Designing a minibinder against iron superoxide dismutase

The target is superoxide dismutase [Fe]: MTFTLPQLPYALDALAPHVSKETLEYHYGKHHNTYVTNLNKLIPGTEFESMTLEEIIMKAKGGIFNNAAQVWNHTFYWHSMSPNGGGEPKGRLAEAINKSFGSFAAFKEQFSQTAATTFGSGWAWLVQDQSGALKIINTSNAGTPMTEGLNALLTCDVWEHAYYIDYRNRRPDYIEAFWSLVNWDFASSNLK

The starting binder is: MKNKEKLTEREAIFYYLDAEEKIAEFLEELQEENEGITPGDINELSEEMKEDVKKALKEAEEQ

Co-folded model of the target and the binder:
Amino acid sequence: MTFTLPQLPYALDALAPHVSKETLEYHYGKHHNTYVTNLNKLIPGTEFESMTLEEIIMKAKGGIFNNAAQVWNHTFYWHSMSPNGGGEPKGRLAEAINKSFGSFAAFKEQFSQTAATTFGSGWAWLVQDQSGALKIINTSNAGTPMTEGLNALLTCDVWEHAYYIDYRNRRPDYIEAFWSLVNWDFASSNLK
Amino acid sequence: MKNKEKLTEREAIFYYLDAEEKIAEFLEELQEENEGITPGDINELSEEMKEDVKKALKEAEEQ
Repeated sequence: MTFTLPQLPYALDALAPHVSKETLEYHYGKHHNTYVTNLNKLIPGTEFESMTLEEIIMKAKGGIFNNAAQVWNHTFYWHSMSPNGGGEPKGRLAEAINKSFGSFAAFKEQFSQTAATTFGSGWAWLVQDQSGALKIINTSNAGTPMTEGLNALLTCDVWEHAYYIDYRNRRPDYIEAFWSLVNWDFASSNLK
Repeated sequence: MKNKEKLTEREAIFYYLDAEEKIAEFLEELQEENEGITPGDINELSEEMKEDVKKALKEAEEQ
């Protein structure tokens, strides 16, 4: 199977001034694209050649896992944001957040702290476990919730390539800007 | 006569972002090949390597 770079759901400059056009040119055009290219180079002649992306993520390790998971994570990340994002969740997702975290404000504080304190490169996630409860987790590098049996609702990329062009070492400023971009409709659509 | 040109800030940024990717790749291979290395060990080493690269790039920028 040959994987392709999915189309970005908005223009390269659509997330400015929170995430610059230059950041998306490199993050989407180089980094995400390179994970796709690497995956396509690694899987021919292996058992993974005929598998879906999710099947590869669940079975592979090493470079094949890392590239496959990063392809998936970055696709999910682009949909976690919107040029018309921000605000607060509504409906069932708002109720689930209130149930699991007490309030949106408490959730936002905990998610921001998890994103800010993720050691090194990684991801912060809002996830739903098999009981239906919502949790906040982080993953290192290419780590992704599906390998833990968790349903991803929203993610924030905290690899430096996500924010260093715009924010340098100021990850907390990037995280604050991220809240203006959150695609709550996408997150709600993932809720089981 | 040509003076050695110091690293621009923009060049340092892109060198660092490339290093971030390579560090992650190296450390993933290291952990996979050595079961005794914990995720915590990888996190500490990652931060040390990143800071060393940032320091070297900053020195080249200020040279």

All structures and outcomes here are computed predictions, not measurements, and real binding may differ.

Step 1. Q: On the binder's first helix, A24 rests against target W159 and E32 hydrogen-bonds to the backbone of target G62. On its second, K50 hydrogen-bonds to target S121 and forms a salt bridge with target E160. What do A24V, E32D and K50N do?
A: The design ranks far worse than the start and cannot be placed reliably on the target. Losing the lysine's charge and reach may matter, but no edit is isolated.

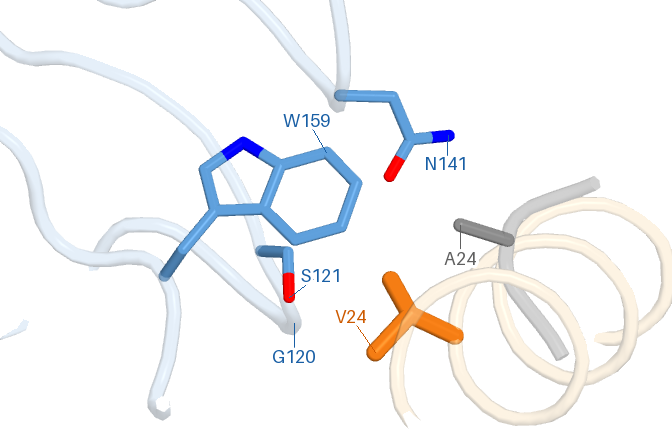
Binder edit A24V (old side chain gray, new orange) near target G120, S121, N141 and W159 (blue). Only one of the repeated predictions is pictured each time, with dashes for its possible hydrogen bonds; a bond that most other predictions lack is treated as absent in the text.

Step 2. Q: Binder Y16, in the first helix, lies against target E160 and Y164, while E32 bonds to target G62. How does Y16K with E32D fare?
A: It ranks far worse, with no dependable bound structure. Lysine may be a poor substitute for the ring's broad surface, although E32D, shared with step 1, could also be responsible.

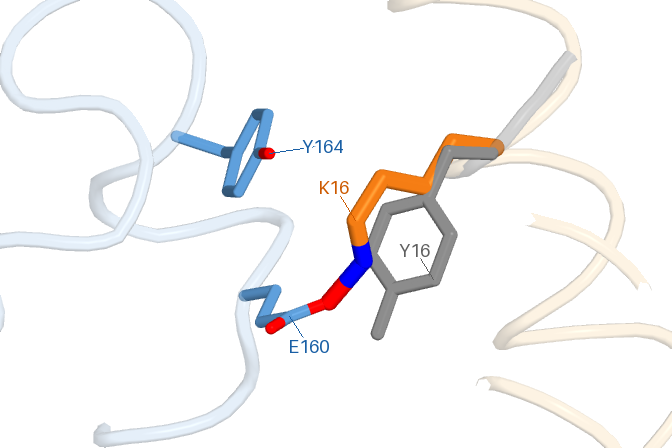
Binder edit Y16K near target E160 and Y164.

Step 3. Q: Binder L17 nestles among target E160, H161, Y164 and I165. Farther along the helix, E28 grazes target N66 and N141, and Q31 has no lasting contact. What follows from L17I, E28Y and Q31K?
A: The ranking is far worse, so the start remains the running best. The binder's placement is too uncertain for contacts to explain why.

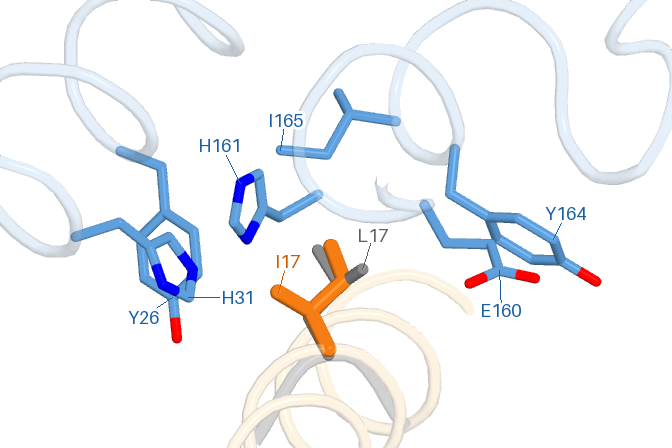
Binder edit L17I near target E160, H161, Y164 and I165.

Step 4. Q: In the binder's first helix, R10 forms a salt bridge with target E22, I13 touches target Y164 and R168, and A24 meets target W159. What happens with R10H, I13V and A24Y?
A: This design ranks better and becomes the running best. Y24 keeps the contact with target W159, reaches target N141 and hydrogen-bonds to target N66. H10 hydrogen-bonds to target E22, which binder F14 now also touches, and V13 adds target I165. Tyrosine's ring and hydroxyl plausibly suit a patch of aromatic and amide groups, though the edits share the credit.

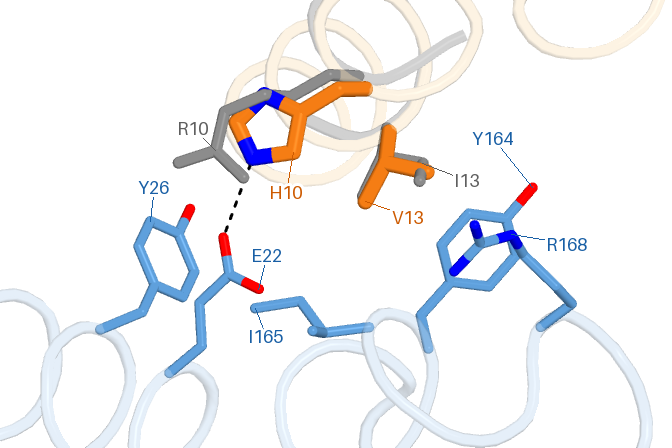
Binder edits I13V and R10H near target E22, Y164, I165 and R168.

Step 5. Q: Binder E25 brushes target N38, while E28 now hydrogen-bonds to target N66 and the backbone of target G63. Where do E25N and E28A leave the design?
A: It ranks about the same, and neither edit is kept. N25 has no stable contact, A28 only skims target N66, and binder E20 gains a hydrogen bond to target H161. The bonds made by E28 seem dispensable, or their loss is offset.

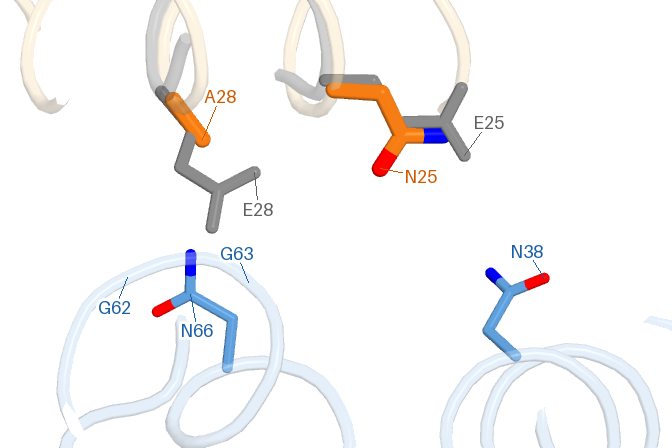
Binder edits E28A and E25N near target N38, G63 and N66.

Step 6. Q: Binder F14 sits against target E22, Y26 and I165, and N43, in the second helix, against target F119. What comes of F14L with N43V?
A: The pair ranks far worse than the running best. No trustworthy complex emerges, so contacts cannot show which edit is at fault.

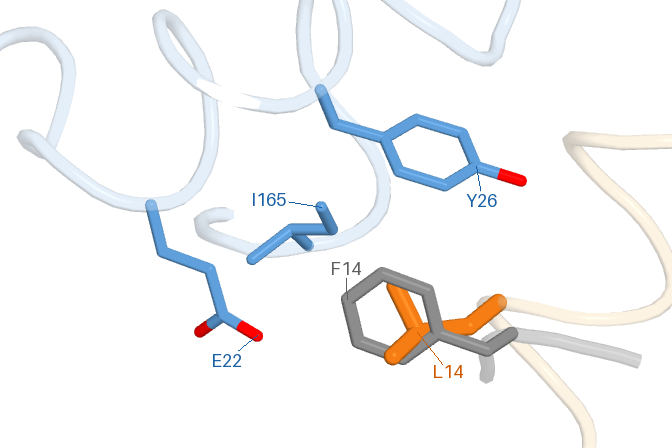
Binder edit F14L near target E22, Y26 and I165.

Step 7. Q: Binder Y24 spans target N66, N141 and W159, and N43 touches target F119. How do Y24A and N43E change the ranking?
A: They make it worse. A24 retains only target W159, and binder E28 stops packing against target N66, though L17 gains contact with target E160. Since E43 still touches target F119, the missing tyrosine is the likelier cause.

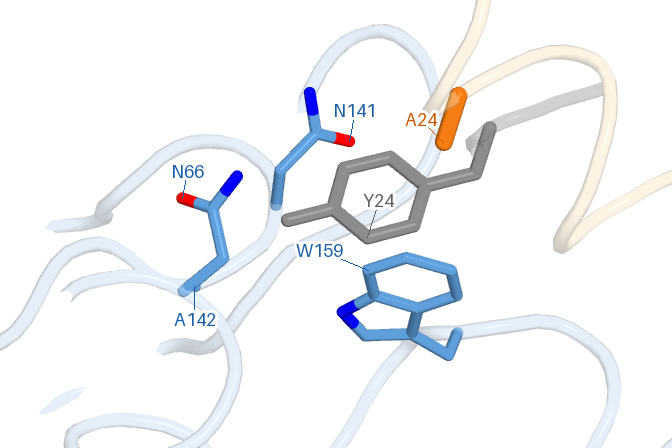
Binder edit Y24A near target N66, N141 and W159.

Step 8. Q: Binder F14 contacts target E22, Y26 and I165, while L17 contacts target Y26, H161, Y164 and I165. What is the effect of F14L with L17V?
A: The result ranks better, and both edits join the running best. L14 holds on to target Y26 and I165, and V17 fits against target H31, H161 and Y164. Binder D18 gains a salt bridge with target K30, while E21 loses its packing against target H31. Smaller nonpolar side chains may let the helix settle differently. F14L also appears in step 6, so that drop probably reflects N43V or a need for valine at position 17.

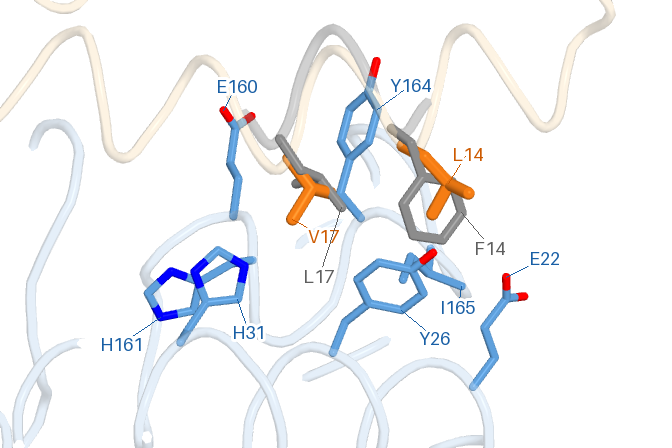
Binder edits L17V and F14L near target Y26, H31, H161, Y164 and I165.

Step 9. Q: Binder V13 lies against target Y164, I165 and R168, and Y24 against target N66, N141 and W159. How do V13I and Y24G fare?
A: Together they rank far worse. I13 keeps the same partners, but G24 has no lasting contact, and gains by binder E21 at target H31 and E28 at target G63 do not compensate. Glycine is the main suspect, since it removes the ring and tends to destabilize helices.

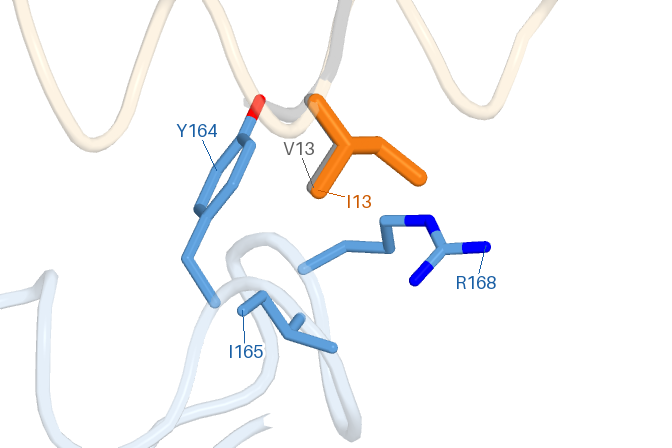
Binder edit V13I near target Y164, I165 and R168.

Step 10. Q: Binder E9, early in the first helix, forms a salt bridge with target R168, and E25 grazes target N38. What do E9W and E25T bring?
A: A far worse ranking, with no reliable bound arrangement. Tryptophan cannot replace the charge pairing and threonine is less suited to helices, so either may contribute.

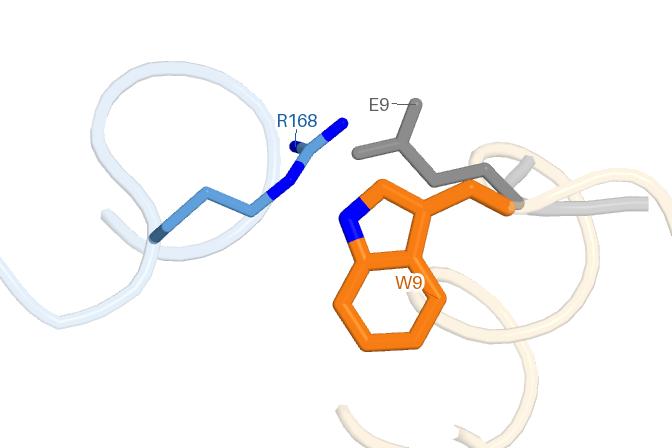
Binder edit E9W near target R168.

Step 11. Q: Binder E9 pairs with target R168, and E47, in the second helix, rests on target F119 and G120. What about E9S with E47Q?
A: This combination ranks worse. S9 hardly reaches target R168, Q47 keeps only target F119, and binder N43 loses a hydrogen bond to target N141. Alongside step 10, this suggests that the salt bridge is useful, though neither step isolates it.

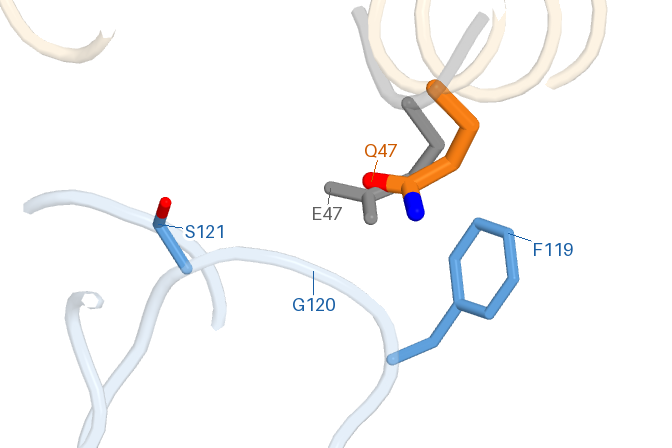
Binder edit E47Q near target F119, G120 and S121.

Step 12. Q: Binder L14 touches target Y26 and I165. Binder E20 lies against target W159 and the like-charged E160, hydrogen-bonding to target S121 and the backbone of target E160 and H161. How does L14I with E20Y compare?
A: It ranks far worse, and the binder's position becomes uncertain. Tyrosine probably cannot reproduce the carboxylate's hydrogen bonds in that space, though isoleucine's different branching may also hurt.

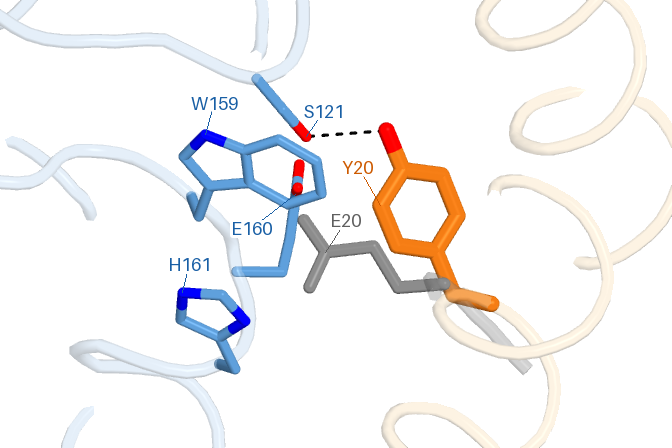
Binder edit E20Y near target S121, W159, E160 and H161.

Step 13. Q: Binder E32 skims target G62 and G63. In the second helix, E44 touches target F119, while K54 pairs with target E160, leans on target Y164 and hydrogen-bonds to target N169. What follows from E32T, E44Y and K54Y?
A: The design ranks worse. T32 loses contact, and Y44 and Y54 only brush target F119 and Y164, respectively. Binder K50 takes over the salt bridge, but Y24 leaves target N66 and E21 shifts from target Y35 toward H31 and H161. Losing the lysine's polar links may account for part of the drop.

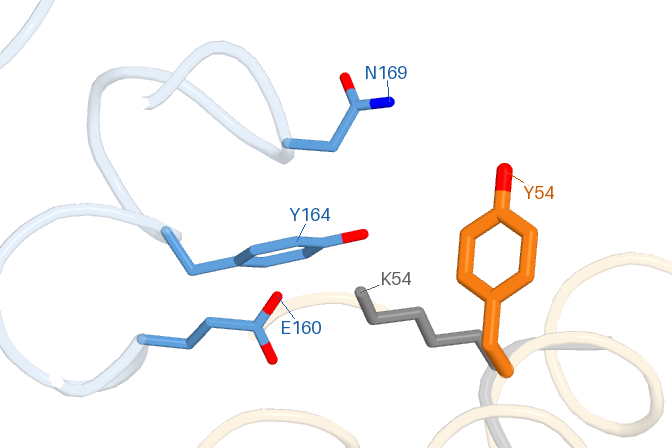
Binder edit K54Y near target E160, Y164 and N169.

Step 14. Q: Binder V13 contacts target Y164, I165 and R168, E21 hydrogen-bonds to target Y35, and K54 engages target E160, Y164 and N169. What do V13T, E21S and K54H do?
A: They leave the design ranked far worse. T13 keeps its partners, S21 bonds to target H31 instead, and H54 bonds to target Y164. Binder K50 trades target S121 for E160, V17 loses target H31, and E32 gains contacts with target G62 and G63. Shorter reach at positions 21 and 54, or a hydroxyl amid nonpolar packing at 13, could explain the result.

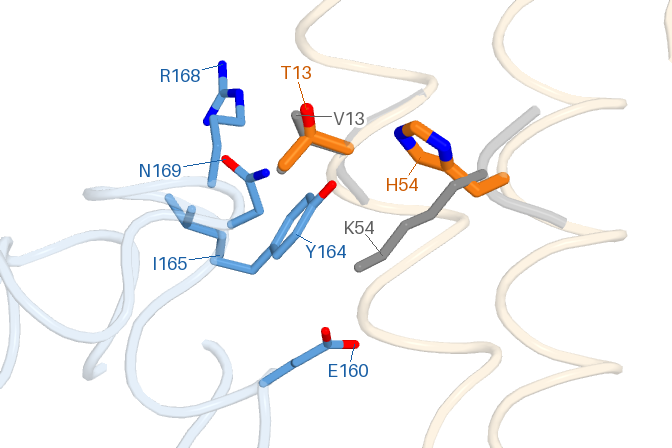
Binder edits V13T and K54H near target E160, Y164, I165, R168 and N169.

Step 15. Q: Binder V17 fits against target H31, H161 and Y164, and E32 grazes target G62 and G63. How do V17T and E32T fare?
A: They rank worse and are not kept. T17 touches only target H161, and T32 just brushes target G62. Binder K54 loses its bond to target N169, while E21 gains one to target H161. Threonine is close to valine in shape, so its polarity is a likely drawback at position 17.

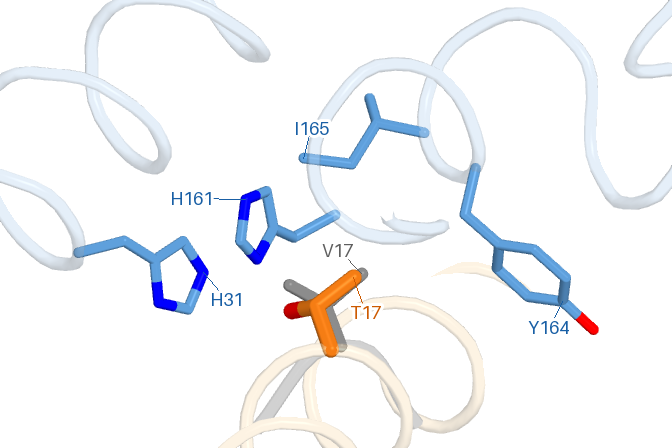
Binder edit V17T near target H31, H161, Y164 and I165.

The best design overall comes from step 8, ranks better than the start and has a confidently predicted interface. It carries R10H, I13V, F14L, L17V and A24Y: MKNKEKLTEHEAVLYYVDAEEKIYEFLEELQEENEGITPGDINELSEEMKEDVKKALKEAEEQ

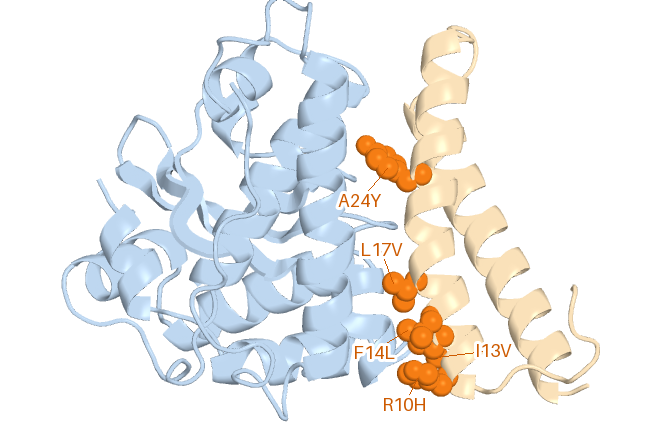
The whole final complex, with the target pale blue, the binder pale orange and side chains that differ from the start as orange spheres.

The predictions favor a first helix that presents modest nonpolar side chains, V13, L14 and V17, to the target surface formed by Y26, H31, H161, Y164 and I165, with a tyrosine at 24 reaching target N66, N141 and W159. Polar binder residues surround these: E9 and D18 pair with target R168 and K30, H10 and E21 bond to target E22 and Y35, and E20 bonds to target S121 and nearby backbone. In the favored second helix, N43, E44 and E47 cover target F119, and the long lysines K50 and K54 reach target S121, E160 and N169.

The predictions argue against alanine or glycine at binder position 24, threonine at 13 or 17, losing the ring at 16, valine at 43, and removing the charges at 9, 20, 21, 50 or 54. Because every step combines edits, each of these preferences remains an inference.